Researcher: A phenylalanine on a loop, next to a methionine, marks this site on the transcription termination/antitermination protein NusG. We start with a 69-residue helical minibinder.

Target: MSKKWYIVQTYSGQENSVKDDLEHRIESMGFQDKILQILSPDEEYEEEKKDGKKVIKQRKMFPGYVFVEMEVDKEVDERAWFMVRNTPKVTGFLGSSGNGTKPNPVPQSEMNEILLRIGKMEKPSFEFNVGDKVLITTGSWRDTIASISAINPEKEMVTVLVEMFGRLTPLELNFSEVKKIEA

Starting binder: SSFERIEARLRELAETISHRDLLAYLRIYDVIAELRARDPDRRAEARELRRFIRQMRREARRAMRRAAQ

The two are predicted to dock like this:
Amino acid sequence: MSKKWYIVQTYSGQENSVKDDLEHRIESMGFQDKILQILSPDEEYEEEKKDGKKVIKQRKMFPGYVFVEMEVDKEVDERAWFMVRNTPKVTGFLGSSGNGTKPNPVPQSEMNEILLRIGKMEKPSFEFNVGDKVLITTGSWRDTIASISAINPEKEMVTVLVEMFGRLTPLELNFSEVKKIEA
Amino acid sequence: SSFERIEARLRELAETISHRDLLAYLRIYDVIAELRARDPDRRAEARELRRFIRQMRREARRAMRRAAQ
Repeated sequence: MSKKWYIVQTYSGQENSVKDDLEHRIESMGFQDKILQILSPDEEYEEEKKDGKKVIKQRKMFPGYVFVEMEVDKEVDERAWFMVRNTPKVTGFLGSSGNGTKPNPVPQSEMNEILLRIGKMEKPSFEFNVGDKVLITTGSWRDTIASISAINPEKEMVTVLVEMFGRLTPLELNFSEVKKIEA
Repeated sequence: SSFERIEARLRELAETISHRDLLAYLRIYDVIAELRARDPDRRAEARELRRFIRQMRREARRAMRRAAQ
């Protein structure tokens, strides 16, 4: 089973209504195994009033858009796709307006950064194994792919091997400083 | 690198989808750049991504204006 994220266009201001309608239609038409998640992310911001008081307000992170995670065998299930497109106030899938009819997915790695940003998600808890490939996300080795050579679960540290001038150099990193790679 | 992957993907999208749709996709990477900018260790990569997004946005808007003439 493969899952992909797509962007659904709506009229601005209608994102919550579309999300609610989609959730209802998924349930009533039995699309729970085809449409897995629907997100209309908000972000919080502080606004300082004239009297110096601060209030927390909400705004849409992506006005006019809703994210939909769909199950994909070879391509999006046509019945599920049609149902989404026919939901009131939906104007279509982003990226399906050109010569192709298929929507353009958002890569999972980018969606994960958005999912983390919506602020209330737990930090990823990774189960690392020696030999796993990881992406280094901080420091001078940022964006380097390296193999795990040692793991200290109690201190939440991994040792990775990075290549420099043909030598493998051990580098000790926190779990939060690496990202496991699918492979 | 992460930036090189994003750059390659956005350049490919610019050739395969409408400029309006590309502008919408660029908003996703605006959010990613903002998240990276909050991390002191990722500020340089956030600046690099923001610069590229601004370039892509300007190119898309210019192309849309020329098509409208």

Modeller: That is the target's Phe62, and the binder's second helix lies against it. Every structure and outcome here is computed, with a prediction of the interface standing in for an assay. Substituted residues are the binder's, and the residues they touch are the target's.

Researcher: What about Ser2Tyr with Asp21Met? Ser2 has no steady contact, while Asp21 lies against Leu94 and Gly95 and hydrogen-bonds to Ser97 and Gly95's backbone.

Modeller: The design ranks far lower, with no reliable placement on the target. Methionine cannot replace those polar bonds, a plausible cause, though Tyr2 may contribute.

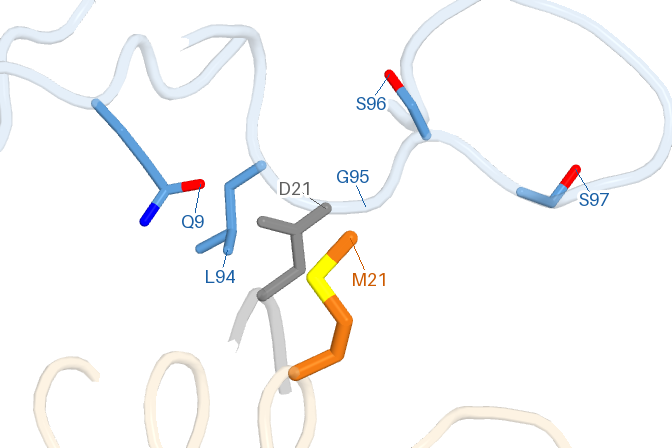
Asp21Met near the target's Leu94, Gly95 and Ser97, with the old side chain gray, the new one orange and target residues blue. In every panel, a dashed line is a polar contact in that particular model; some don't hold up in repeat predictions, and the text doesn't count them.

Researcher: And Val31Asp with Ile32Lys? On the second helix, Val31 touches Met61 and Phe62, and Ile32 touches Glu110.

Modeller: Computed binding goes down sharply, and the binder's position becomes uncertain. Two charges probably fit poorly where nonpolar side chains met the target.

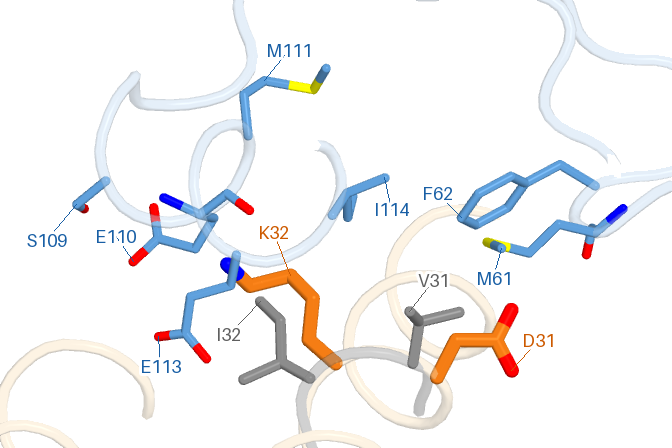
Val31Asp and Ile32Lys, overlaid on the earlier pose near Met61, Phe62 and Glu110.

Researcher: Ser1Tyr with Tyr29Arg? Ser1 has no regular partner, and Tyr29 rests on Glu110.

Modeller: It ranks much worse, again without a dependable pose. Arginine could pair with Glu110, but the ring's packing may matter more. Neither substitution is isolated.

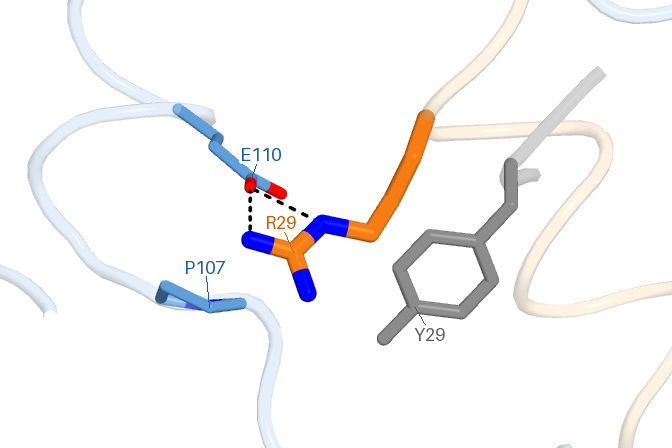
Tyr29Arg beside Pro107 and Glu110.

Researcher: Ile17Val with Arg38Glu? Ile17, in a loop, grazes Asn104, and Arg38 sits near the similarly charged Arg117.

Modeller: This ranks higher and becomes the running best. Glu38 forms a salt bridge with Arg117, while Val17 brushes Gly95. The binder's Tyr25 also shifts its hydrogen bond from Asn104's backbone to Leu94's. Turning repulsion into attraction likely helps, though both substitutions carry forward together.

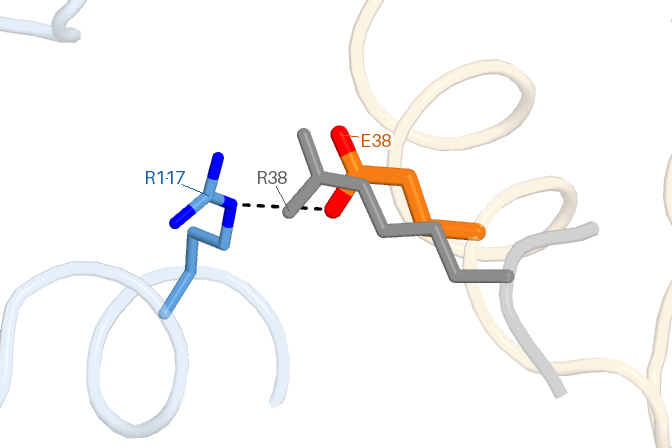
Arg38Glu facing Arg117.

Researcher: From there, Asp21Leu with Arg27Trp? Asp21 touches Leu94 and bonds to Ser97, and Arg27 just reaches Tyr65.

Modeller: The pair is predicted to weaken binding greatly. The binder docks differently, with Leu21 against Glu113 and Arg117, and Trp27 against Val106, Pro107 and Glu110. Losing a polar anchor while adding hydrophobic bulk may favor that rearrangement.

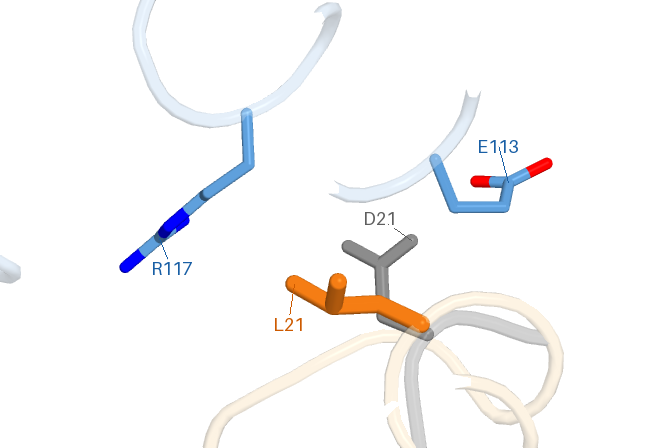
Asp21Leu near Glu113 and Arg117, with the old binder overlaid on the new pose.

Researcher: Leu35Ser alone? Leu35 nestles against Ile114 and Arg117 on a target helix.

Modeller: It ranks lower. The pose changes, bringing Ser35 to Leu94. Serine is probably too small and polar to cover Ile114.

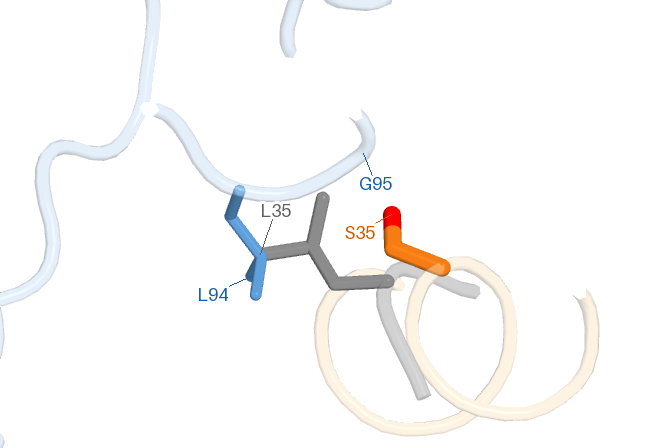
Leu35Ser near Leu94 and Gly95, with the old binder overlaid on the new pose.

Researcher: Tyr25Val? Tyr25 lies over Leu94 and Gly95 and hydrogen-bonds to Leu94's backbone.

Modeller: By the model, this design is far less likely to bind. Valine still touches Leu94 but loses Gly95 and the hydrogen bond, suggesting that this loop needs tyrosine's reach and hydroxyl.

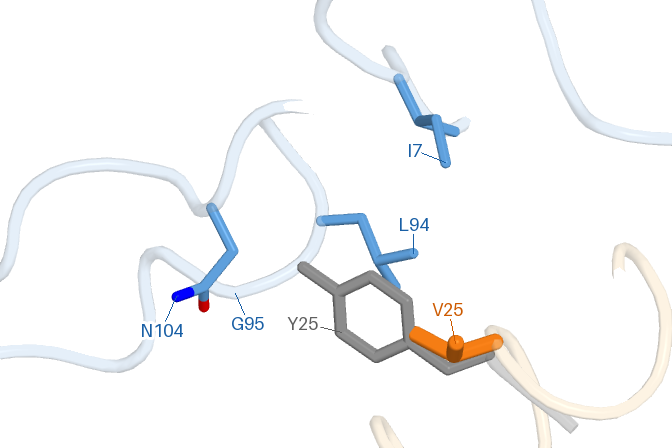
Tyr25Val beside Leu94 and Gly95.

Researcher: Tyr29Phe with Leu35Met? The old residues meet Glu110, and Ile114 and Arg117, respectively.

Modeller: Computed binding goes down. Phe29 keeps Glu110, but Met35 retains only Arg117, and the binder's Val31 loses Met61. Either the poorer packing or the missing hydroxyl could be responsible.

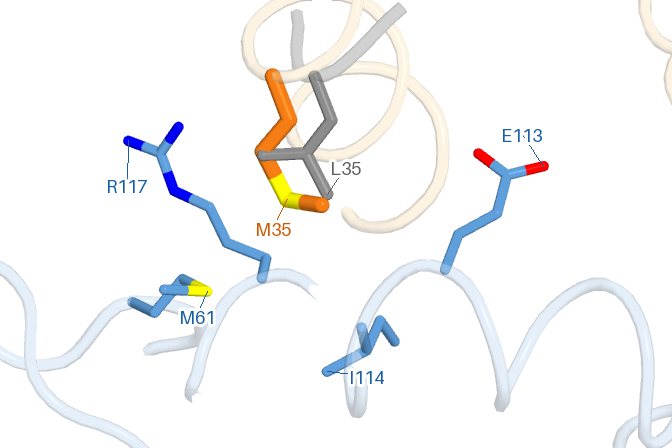
Leu35Met near Met61, Ile114 and Arg117.

Researcher: Thr16Ile with Asp21Lys? Thr16's backbone bonds to Asn99, and Asp21 contacts Leu94 and Ser97.

Modeller: That ranks far worse. Ile16 skims Ser97 and Lys21 bonds to Ser96's backbone, while the binder's Ala24 loses Leu94 and Tyr25 loses its hydrogen bond. The long lysine may disturb the fit along this loop, though Ile16 could share the blame.

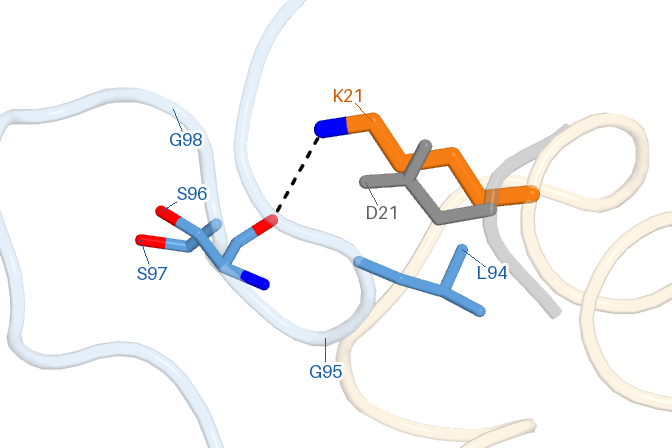
Asp21Lys beside the loop from Leu94 to Gly98.

Researcher: Arg27Glu by itself? Arg27 makes only glancing contact with Tyr65.

Modeller: It is predicted to strengthen binding and becomes the running best. Glu27 hydrogen-bonds to Tyr65, and Met61 now meets the binder's Leu35 instead of Val31. A carboxylate is a good acceptor for a tyrosine hydroxyl, which likely explains the gain.

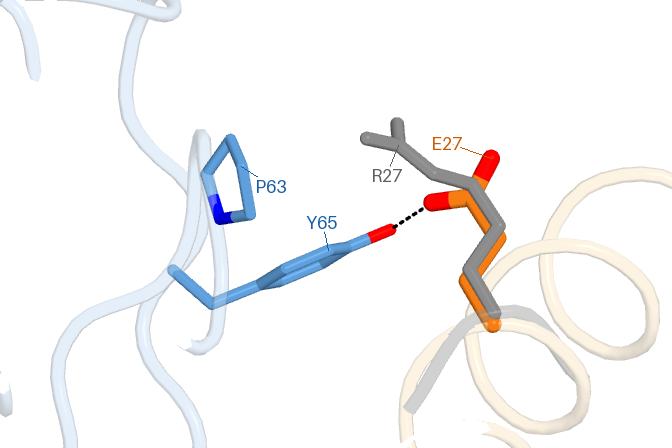
Arg27Glu near Pro63 and Tyr65.

Researcher: Arg5Ser with Arg36Val? Arg5, on the first helix, makes a salt bridge with Glu110 and bonds to Ser109 and Glu154's backbone. Arg36 pairs with Glu113.

Modeller: The ranking is about unchanged, so neither is kept. Ser5 has no steady contact and Val36 hardly reaches Glu113. The binder's Arg9 picks up Glu110, and Ile32 moves onto Glu113 and Ile114, perhaps compensating.

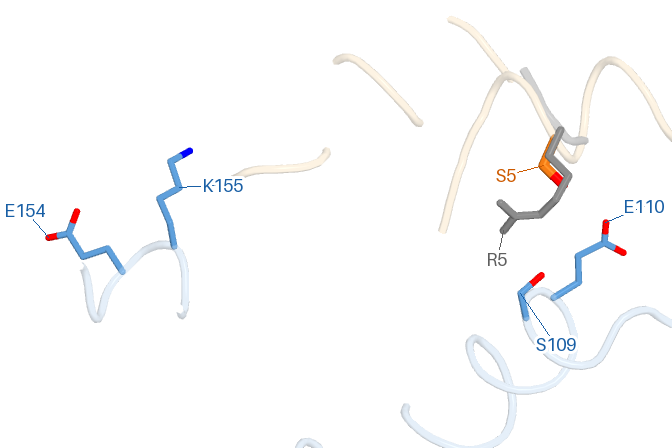
Arg5Ser near Ser109, Glu110 and Glu154.

Researcher: Asp21Gly with Arg36Glu? Here Asp21 leans on Leu94, and Arg36 has its salt bridge with Glu113.

Modeller: Computed binding falls steeply. Gly21 scarcely meets Leu94, and Glu36 puts negative charge against Glu113. Lost packing, glycine's poor helix propensity and charge repulsion could all contribute.

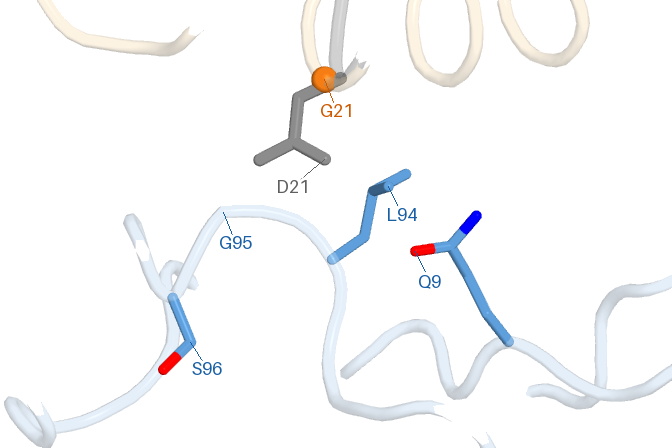
Asp21Gly beside Leu94, Gly95 and Ser96.

Researcher: Arg9Asn with Glu38Asp? Arg9 bonds to Pro105's backbone and rests on Pro107, while Glu38 pairs with Arg117.

Modeller: It ranks about level, and the running best stands. Asp38 preserves the salt bridge, so either acid seems to serve. Asn9 only brushes Pro107 and Glu110, but added packing by the binder's Ile28, Val31 and Ile32 may offset that.

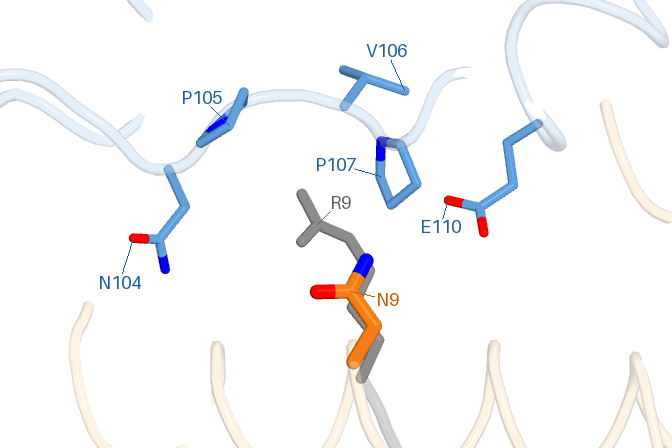
Arg9Asn near Pro105, Pro107 and Glu110.

Researcher: Leu35Ile with Arg51Glu? Leu35 touches Met61, Ile114 and Arg117. Arg51, on the third helix, has no steady contact.

Modeller: This ranks better, and both enter the running best. Ile35 keeps the same three partners, Glu51 stays off the interface, and the binder's Glu38 now also packs against Arg117. The contacts don't clearly explain the gain or assign it to either substitution.

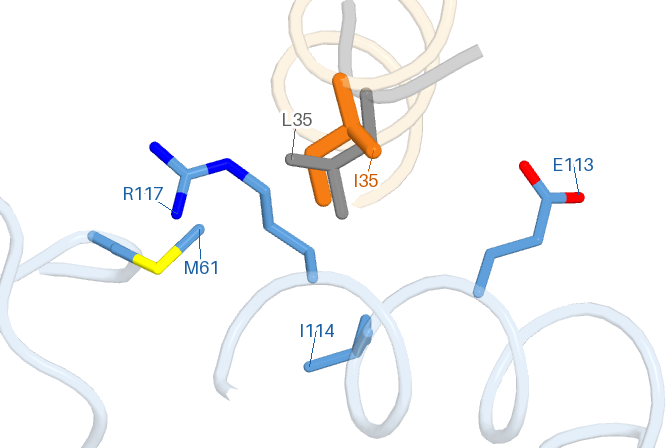
Leu35Ile among Met61, Ile114 and Arg117.

Researcher: Tyr25Glu? Tyr25 still covers Leu94 and Gly95 and bonds to Leu94's backbone.

Modeller: The design ranks far lower. The pose shifts, Glu25 bonds to Asn104, and the binder's Asp21 and Arg9 lose their hold on Leu94 and the prolines, respectively. Together with the valine result, this suggests that neither hydrophobicity nor polarity alone replaces tyrosine.

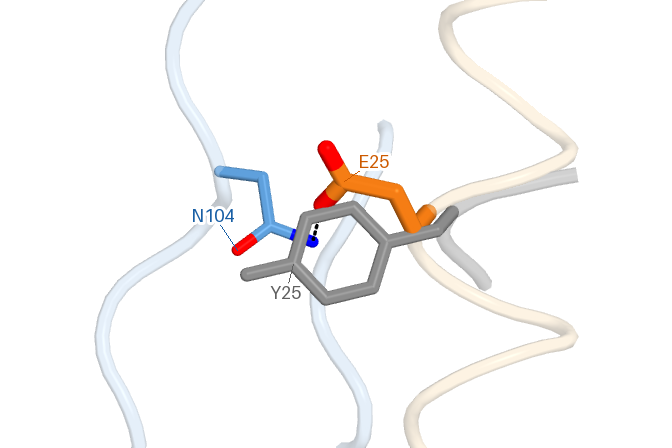
Tyr25Glu beside Asn104, with the old binder overlaid on the new pose.

Researcher: Tyr29Phe with Val31Leu? Tyr29 now hydrogen-bonds to Glu110 as well as resting on it, and Val31 touches Phe62.

Modeller: The pair is predicted to weaken binding. Phe29 lies against Pro107 and Glu110 without the hydrogen bond, and Leu31 keeps Phe62. Both Phe29 designs rank lower, which hints that the hydroxyl matters, though each carries another substitution.

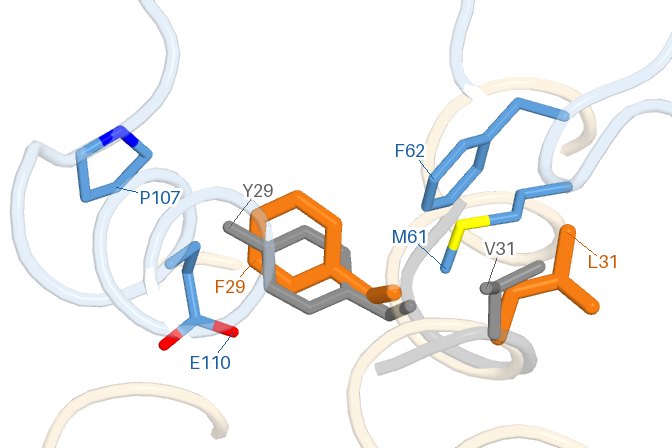
Tyr29Phe and Val31Leu near Phe62, Pro107 and Glu110.

Researcher: Which design is best overall?

Modeller: The one carrying Ile17Val, Arg27Glu, Leu35Ile, Arg38Glu and Arg51Glu. It ranks far higher than the start, with a confidently predicted interface.

Final binder: SSFERIEARLRELAETVSHRDLLAYLEIYDVIAEIRAEDPDRRAEARELREFIRQMRREARRAMRRAAQ

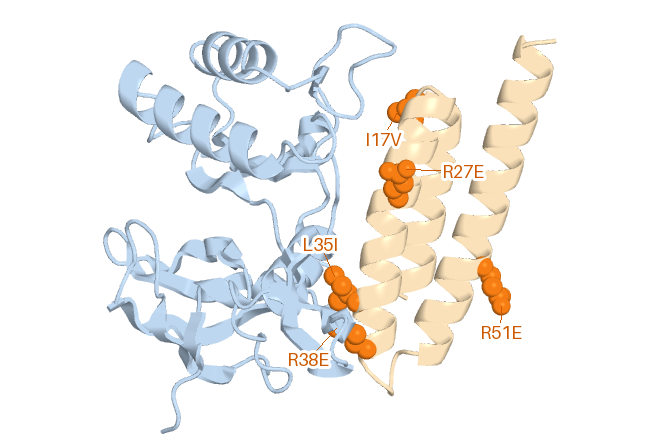
The whole final complex, with the target pale blue, the binder pale orange and substituted side chains as orange spheres.

Researcher: So what does this target want from a binder?

Modeller: The predictions favor a helix with a nonpolar face: the binder's Ala24, Ile28, Val31 and a branched hydrophobic residue at 35, covering the target's Leu94, Ile7, Phe62, Met61 and Ile114. They favor tyrosine at 25 against the Leu94 loop, glutamate at 27 for Tyr65, and an acid at 38 for Arg117. Asp21 by that loop, and Tyr29 and Ile32 by Glu110, look worth keeping, although they change only in pairs of substitutions. The binder's Arg5, Arg9 and Arg36 appear more replaceable. The predictions disfavor losing Tyr25's ring or putting serine at 35 and, less certainly, placing charges at 31 and 32 or like charges opposite the target's Glu113 and Arg117.